# Substitutions in a nanobody against a phage tail assembly chaperone

The binder covers a helical surface, with both hydrophobic and charged side chains, and the adjoining C-terminal loop of the target, phage tail assembly chaperone protein E (or 41 or 14) from Tepidimonas. All structures and binding effects are computed, not measured.

Target sequence: MDQQPATMAPQTVRVQLSSPIEINGAKVGYITMREPVWDDIIAARRNRTADEAERDVLLFASLTETPPEVIRRLPLRDVKRLQKAFDELSGEDFLP

Starting nanobody, numbered sequentially along the chain: QVQLVESGGGLVQAGGSLRLSCAVSGRTFGLRAVGWFRQAPGKEREFVAGIRWSTGKSYVADSAKGRFTISRDNAKNSVYLQMDSLKPEDTALYYCAAIISYADISGRVESNYSYWGQGTQVTVSS

Co-folded model of the target and the binder:
């Protein structure tokens, strides 16, 4: 039983995949994205050699605890599901 | 490469209306936001309105709130700025711009916009 102390658990979104993928020898039908925080944004932007797409791959890989190689191989329809999960977790406001 | 082309600018009397269009083309996968900026003569370029591509959530700057509306047409990859109750101080060159990276989360900050159109002139006469 998870005995989380008095702090609130992070918000998450389960991202259903259009088809199962293999991670570390196991087939999974979904991956879970945790709520982004400023450190996630800062870390993704620090890779000076990565273009916009690679920075997004690294961001989503970190938030889902999924190897970047797996994220790179996802169908674009599933990448769009990750994008929507990110928007849901980061709020609906047009951030300053 | 992403390309943005503005249209719909022109000369209009104070109190009138214009609708600006921004056509977005090229490699648009990951398009996160489209924003409108404007630059009046002798002034810094300023944010006017923006729209988040995936959700349609939008924000209009205080100077235009209640008068301007931003909308999108995903099928046409286009964004529109409806400008009503125009004032002479709205006279400016209007640019549309795009954010493609999800790591660039601030939609009101000019420096997060990597792709820019050439602008369309709006002139509001008294």
């Amino acid at each position: 039983m998870d005995q989380q102390p008095a702090t609130m658990a992070p918000q998450t979104v389960r991202v259903q995949l259009s088809s199962p993928i293999e991670i570390n020898g196991a087939k999974v039908g979904y991956i879970t994205m945790r709520e982004p925080v400023w450190d996630d944004i800062i870390a993704a932007r620090r890779n000076r050699t990565a273009d916009e797409a690679e920075r997004d791959v690294l961001l989503f890989a970190s938030l889902t605890e999924t190897p970047p190689e797996v994220i790179r191989r996802l169908p674009l329809r599933d990448v769009k599901r990750l994008q929507k999960a990110f928007d849901e977790l980061s709020g609906e406001d047009f951030l300053p | 490469q992403v390309q943005l082309v503005e249209s719909g600018g022109g000369l209009v009397q104070a109190g009138g209306s214009l609708r600006l269009s921004c056509a977005v083309s090229g490699r648009t996968f990951g398009l996160r936001a489209v924003g409108w900026f404007r630059q009046a003569p002798g002034k810094e370029r300023e944010f006017v309105a923006g729209i988040r591509w995936s959700t349609g959530k939008s924000y209009v700057a205080d100077s235009a709130k209640g008068r301007f509306t931003i909308s999108r047409d995903n099928a046409k990859n286009s964004v529109y700025l409806q400008m009503d109750s125009l004032k002479p101080e709205d006279t400016a060159l209007y640019y549309c711009a795009a954010i493609i990276s999800y790591a660039d989360i601030s939609g009101r900050v000019e420096s997060n916009y990597s792709y820019w159109g050439q602008g369309t002139q709006v002139t509001v006469s008294s």

Each variant is built on and compared with the working design, the highest-ranked sequence up to that point. Substitutions are always in the binder.

## Isoleucine 99 to arginine

Ile99 in CDR3 has no consistent contact with the target. Arginine here is predicted to be deleterious and is dropped. The variant cannot be placed reliably on the target, so the cause is unclear.

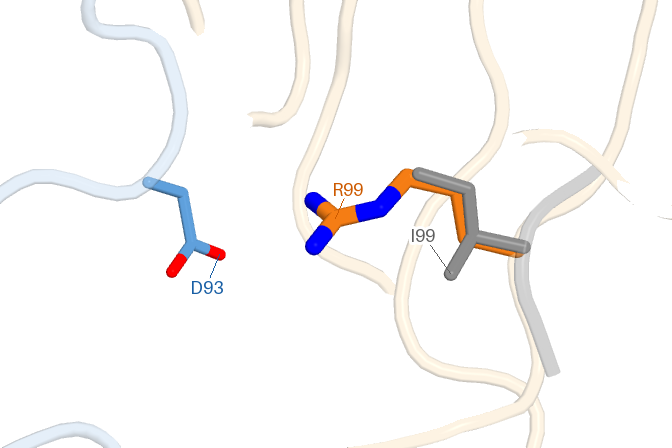
Isoleucine 99 to arginine near target Asp93, with the old side chain gray, the new one orange and the target blue. Throughout, dashed lines are the polar contacts of just the one model drawn; only those that persist from model to model count as bonds in the text.

## Glycine 50 to tyrosine

Gly50 in CDR2 grazes the target's Phe94. With tyrosine, predicted affinity is lower, and glycine stays. No dependable binding geometry emerges; the ring may need more room than this site offers.

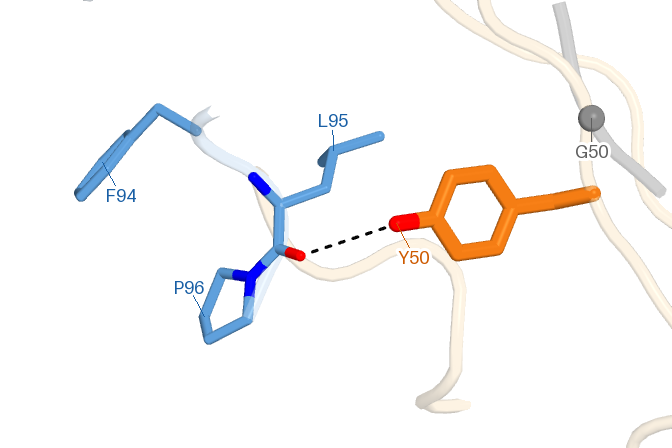
Glycine 50 to tyrosine, with target Phe94, Leu95 and Pro96.

## Serine 58 to glutamine

Ser58 in CDR2 also lies at the edge of target Phe94. The glutamine variant ranks lower and is discarded. Its placement is uncertain, and serine's marginal contact does not explain the loss.

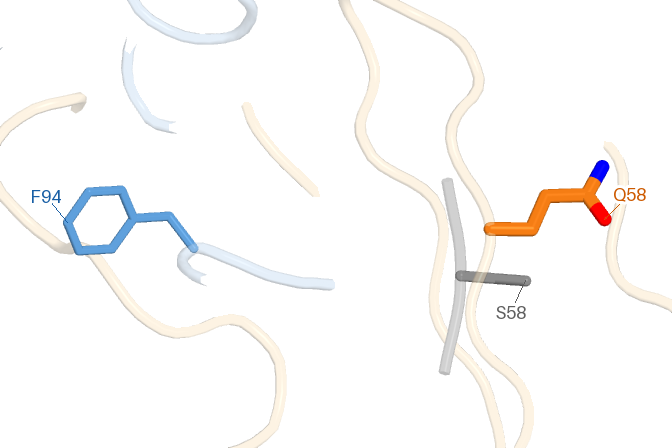
Serine 58 to glutamine, with target Phe94.

## Serine 54 to asparagine and tyrosine 102 to tryptophan

Ser54 in CDR2 hydrogen-bonds to target Asp87. Tyr102 in CDR3 rests against the target's Phe60, Gln83 and Phe86, while its backbone bonds to Asp56. The pair is predicted to be beneficial and becomes the working design.

Asn54 only brushes target Gln83 and Asp87. Trp102 keeps tyrosine's contacts, extends its packing to Asp56 and Asp87, and hydrogen-bonds to Asp87 and the Gln83 backbone. The larger indole plausibly suits this partly aromatic, partly polar site, although neither substitution is tested alone.

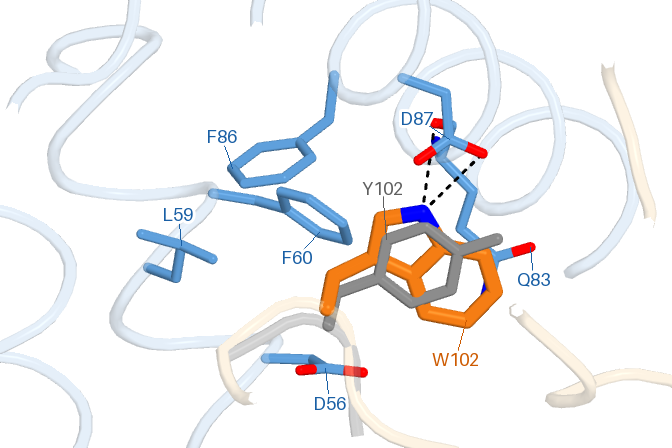
Tyrosine 102 to tryptophan, with target Asp56, Phe60, Gln83, Phe86 and Asp87.

## Arginine 52 to phenylalanine

Arg52 in CDR2 forms a salt bridge with target Asp87, bonds to the Asp93 backbone and lies against Phe94. The phenylalanine variant is expected to be a weaker binder, so arginine remains.

Phe52 contacts target Glu92, Asp93 and Phe94 but cannot make arginine's polar bonds. CDR3 also loses backbone bonds to target Leu95 and Pro96, despite a new bond from Ser106 to Leu95. Packing apparently does not compensate.

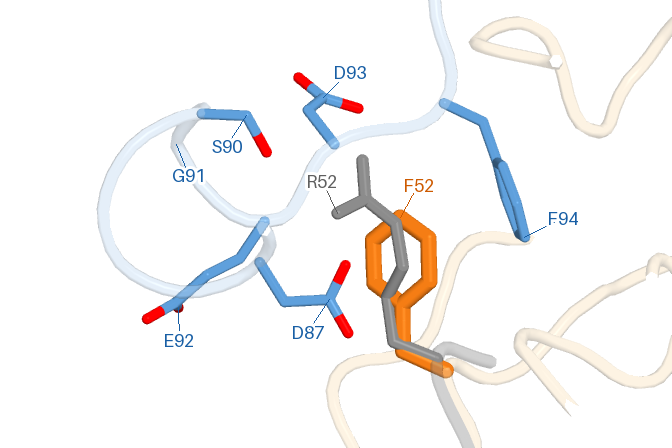
Arginine 52 to phenylalanine, with target Asp87, Glu92, Asp93 and Phe94.

## Isoleucine 51 to valine and serine 101 to arginine

Ile51 in CDR2 skims target Phe94, while Ser101 in CDR3 touches target Glu52 and hydrogen-bonds to Asp56. Predicted affinity is much lower for the pair, which is rejected. No reliable complex results. Arginine may be too long for serine's site despite the nearby acids, but valine could also contribute.

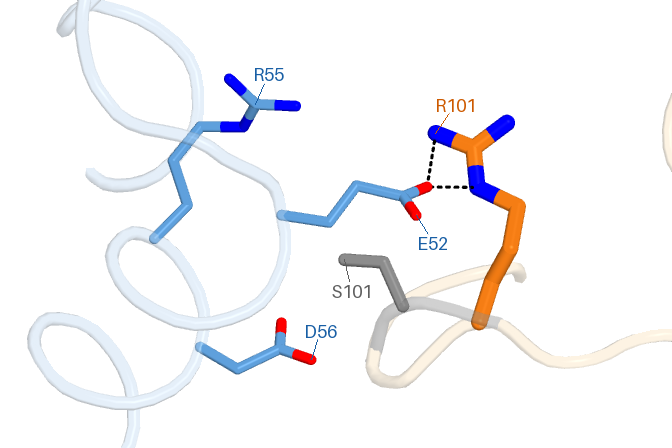
Serine 101 to arginine, with target Glu52, Arg55 and Asp56.

## Isoleucine 51 to tyrosine and arginine 108 to methionine

Ile51 has only its light contact with target Phe94. Arg108 in CDR3 lies along target Phe94, Leu95 and Pro96, bonding to the backbone of the first two. This variant ranks lower and is not kept.

Tyr51 remains peripheral. Met108 still touches Phe94 and Leu95 but loses Pro96 and the hydrogen bonds, and binder residues 52, 105 and 106 also lose loop contacts. A looser hold on the target's loop is the likely cost.

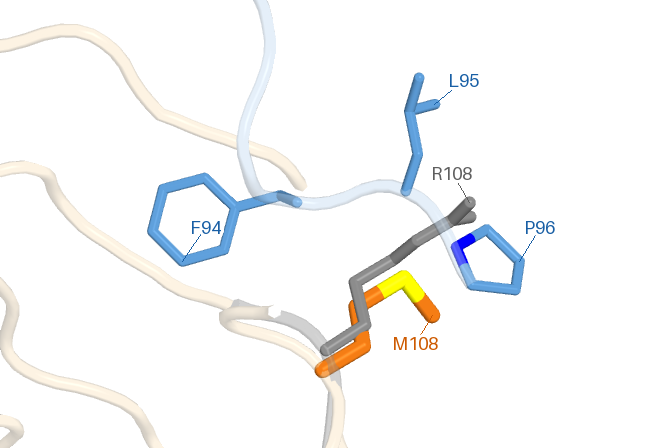
Arginine 108 to methionine, with target Phe94, Leu95 and Pro96.

## Tryptophan 102 to tyrosine and aspartate 104 to leucine

Trp102 occupies the site around target Phe60 and Phe86, and Asp104 in CDR3 forms salt bridges with target Arg45 and Arg55. The combination is predicted to be strongly deleterious and is discarded. The variant has no trustworthy docked position. Since the starting design accommodates Tyr102, the lost charge pairing is the likelier cause.

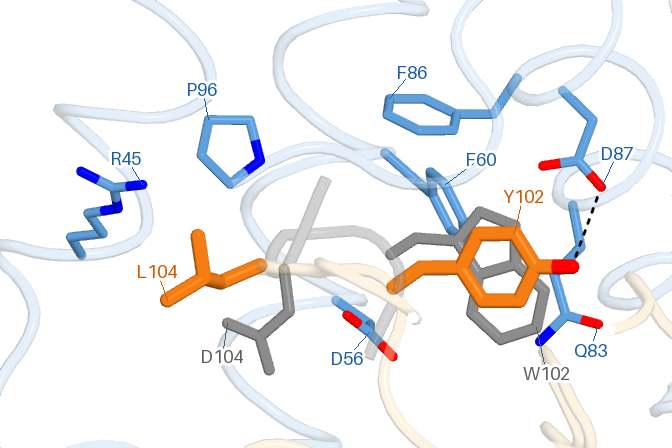
Tryptophan 102 to tyrosine and aspartate 104 to leucine, with target Arg45, Asp56, Phe60 and Phe86.

## Isoleucine 100 to arginine

Ile100 in CDR3 leans on target Glu52. Arginine gives lower predicted affinity, and isoleucine is retained.

Arg100 touches Glu52 without forming a salt bridge. Packing around the target's loop rearranges, while binder Ala103 loses its bond to target Asp56 and Asp104 its bridge to target Arg55. These losses suggest that CDR3 is displaced.

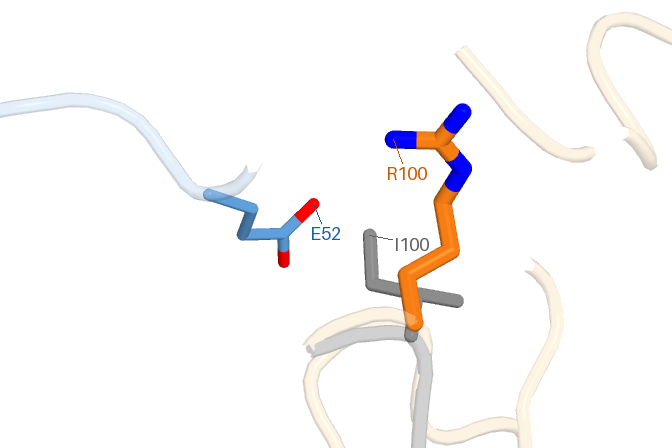
Isoleucine 100 to arginine, with target Glu52.

## Alanine 103 to tyrosine

Ala103 in CDR3 hydrogen-bonds through its backbone to target Asp56. The tyrosine variant is expected to be a much weaker binder and is set aside. Its binding mode is unresolved; a backbone this close to the target's helix probably leaves no space for a ring.

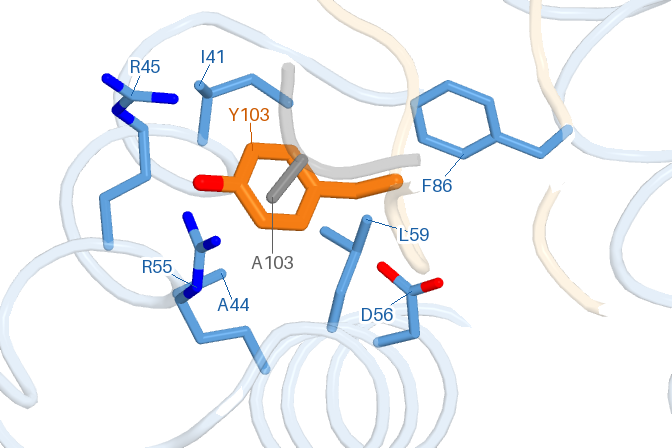
Alanine 103 to tyrosine, overlaid on the earlier design's pose, with target Ile41, Ala44, Arg55, Asp56 and Leu59.

## Arginine 32 to tyrosine

Arg32 in CDR1 forms a salt bridge with target Asp87. Predicted affinity is higher with tyrosine, which enters the working design.

Tyr32 only grazes Asp87, and binder Trp102 and Arg108 lose hydrogen bonds to the target's backbone. The contacts do not explain the gain, though binder Arg52 may make another positive charge at Asp87 dispensable.

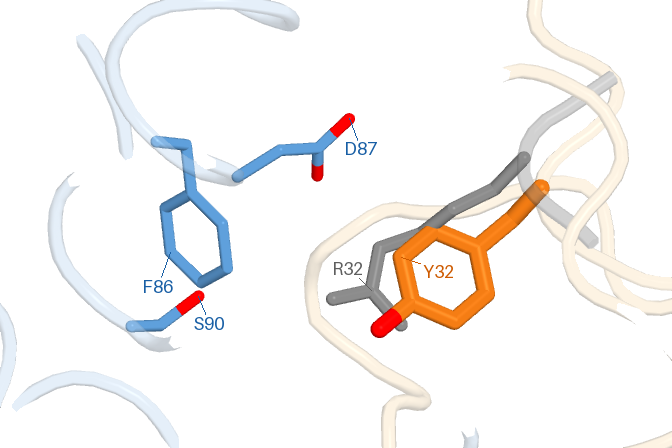
Arginine 32 to tyrosine, with target Phe86, Asp87 and Ser90.

## Aspartate 104 to glutamine

Asp104 pairs with the target's Arg45 and Arg55. Glutamine is predicted to be strongly deleterious, so aspartate stays. The complex can no longer be modelled with confidence. Because glutamine is polar but uncharged, this single substitution suggests that the site needs the negative charge.

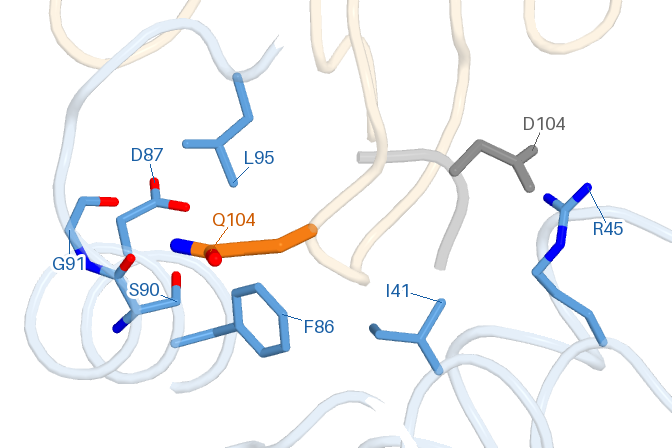
Aspartate 104 to glutamine, overlaid on the earlier design's pose, with target Ile41, Arg45 and Phe86.

## Serine 106 to isoleucine and glycine 107 to tyrosine

In CDR3, Ser106 lightly touches target Trp38, Leu95 and Pro96, and Gly107 makes a backbone hydrogen bond with Leu95. The pair ranks far lower and is dropped.

Ile106 settles against Trp38 and Pro96, but Tyr107 holds no stable contact, and binder Phe47 loses target Phe94. Glycine may permit a backbone shape that tyrosine cannot adopt, though the two effects are not separated.

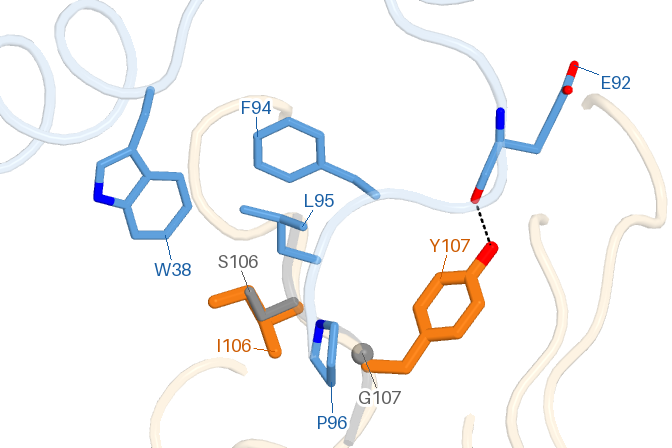
Serine 106 to isoleucine and glycine 107 to tyrosine, with target Trp38, Phe94, Leu95 and Pro96.

## Threonine 55 to arginine

Thr55 in CDR2 touches target Glu92 and bonds to its backbone. With arginine, the design is expected to be a weaker binder, and threonine is kept. The new side chain trades the backbone bond for a salt bridge with Glu92, which may be worth less on a flexible loop.

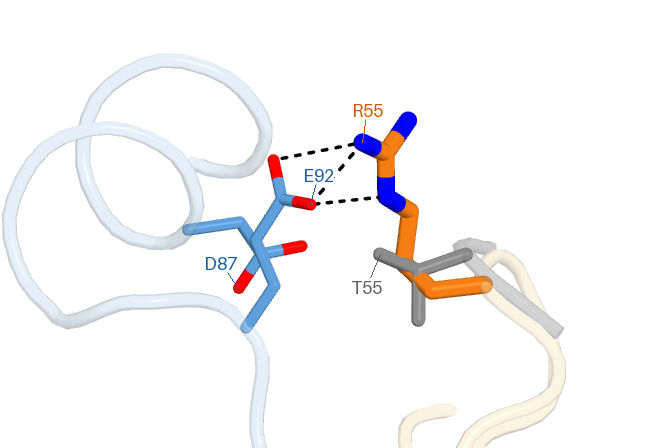
Threonine 55 to arginine, with target Asp87 and Glu92.

## Serine 106 to arginine

Ser106 makes only glancing contact with target Trp38, Leu95 and Pro96. Arginine is predicted to be beneficial and joins the working design.

Arg106 lies against Trp38 and Pro96 and bonds to the Pro96 backbone. Binder Trp102 and Arg108 also regain their bonds to the target's backbone. A long side chain with a polar tip probably helps secure the end of the target chain.

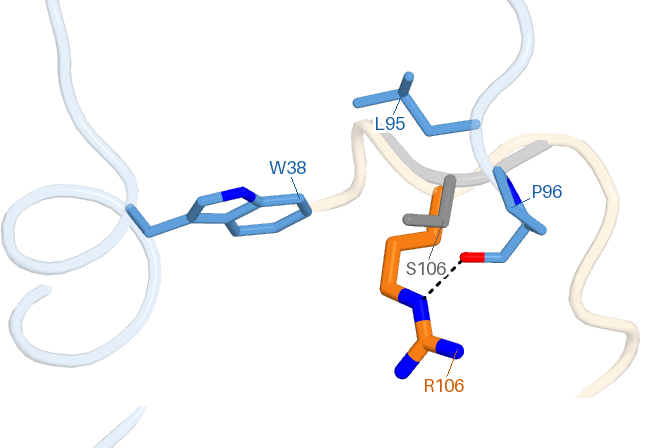
Serine 106 to arginine, with target Trp38, Leu95 and Pro96.

## Phenylalanine 29 to leucine and isoleucine 105 to phenylalanine

Phe29 in CDR1 covers target Leu76, Val79 and Lys80. Ile105 in CDR3 nestles among target Trp38, Ile41, Phe86 and Leu95. Predicted affinity is much lower for the pair, and neither is kept.

Leu29 loses its patch, Phe105 retains only Ile41 and Leu95, and binder Lys57 leaves target Glu92. Both sites appear to depend on shape as well as hydrophobicity, and either could account for the decline.

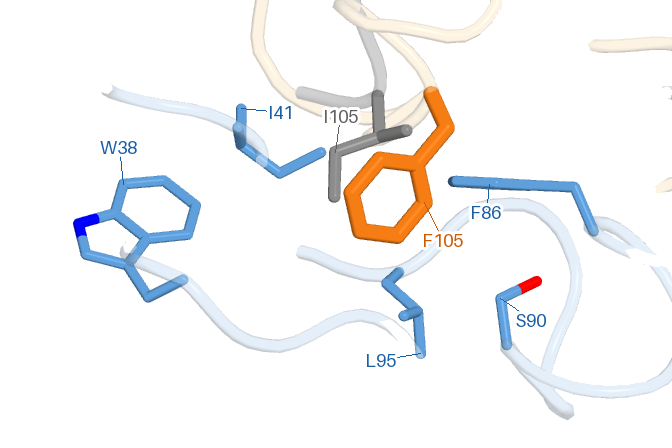
Isoleucine 105 to phenylalanine, with target Trp38, Ile41, Phe86 and Leu95.

## Tyrosine 113 to methionine

Tyr113 in CDR3 just reaches target Phe94. The methionine variant ranks far lower and is rejected.

Met113 makes no lasting target contact. Binder Arg52 and Arg108 lose interactions with Phe94, and Trp102 loses its bond to target Gln83. Tyrosine may therefore support the binding loops indirectly.

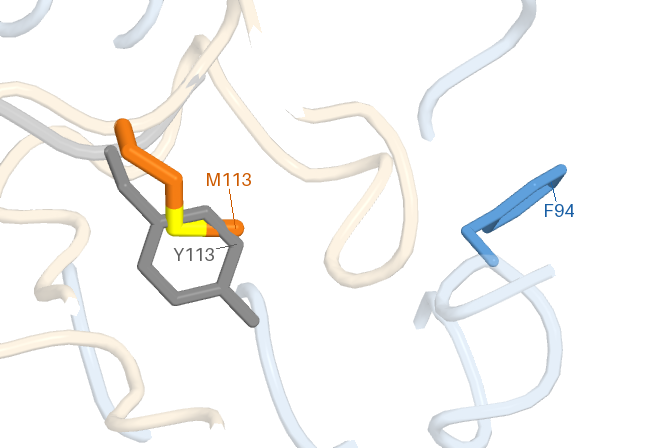
Tyrosine 113 to methionine, with target Phe94.

## Tyrosine 32 to lysine and serine 101 to alanine

Tyr32 brushes target Asp87, while Ser101 touches target Glu52 and bonds to Asp56. The variant is expected to be a much weaker binder, leaving the working design unchanged.

Lys32 grazes target Phe86 without bridging to Asp87. Ala101 keeps Glu52 but lacks the hydroxyl for Asp56. Binder Trp102 gains packing against Asp87, and Lys57 loses target Glu92. The missing hydroxyl is a plausible cause, but lysine may share responsibility.

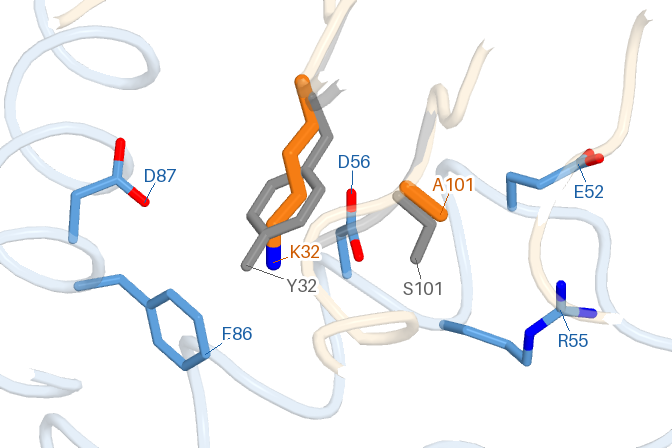
Tyrosine 32 to lysine and serine 101 to alanine, with target Glu52, Asp56, Phe86 and Asp87.

## The resulting design

The best design carries arginine 32 to tyrosine, serine 54 to asparagine, tyrosine 102 to tryptophan and serine 106 to arginine. It ranks far higher than the start, and its interface is modelled with confidence.

Final sequence: QVQLVESGGGLVQAGGSLRLSCAVSGRTFGLYAVGWFRQAPGKEREFVAGIRWNTGKSYVADSAKGRFTISRDNAKNSVYLQMDSLKPEDTALYYCAAIISWADIRGRVESNYSYWGQGTQVTVSS

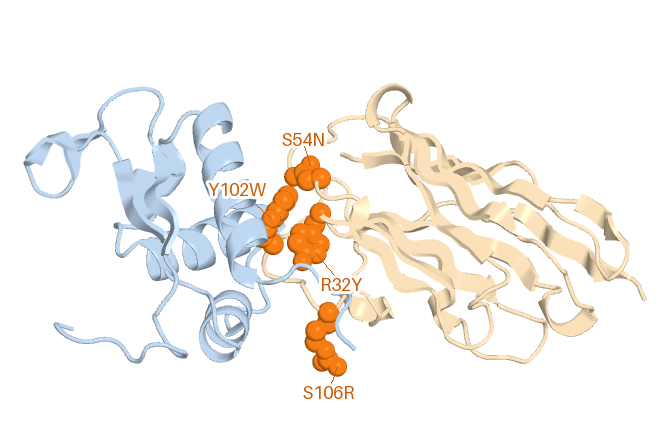
The whole final complex, with the target pale blue, the binder pale orange and the side chains that differ from the start as orange spheres.

## What the target wants from a binder

The predictions favor an interface led by CDR3. Against the target's helices, they favor small residues at binder positions 101 and 103, with a hydroxyl at 101, to engage target Asp56. Tryptophan at 102 suits target Phe60, Gln83 and Phe86, and aspartate at 104 pairs with target Arg45 and Arg55. Ile105 and Phe29 fit the hydrophobic patches, although the evidence for 29, 101, 102 and 105 comes from paired substitutions.

Along the target's C-terminal loop, the predictions favor backbone hydrogen bonding by binder Arg106, Gly107 and Arg108, with Tyr113 as likely support. Target Asp87 is served by binder Arg52, while tyrosine outranks arginine at 32.

They disfavor removing the charge at 52 or 104, placing rings at 50, 103 or probably 107, and adding arginine merely because an acid is nearby, as at 55 and 100.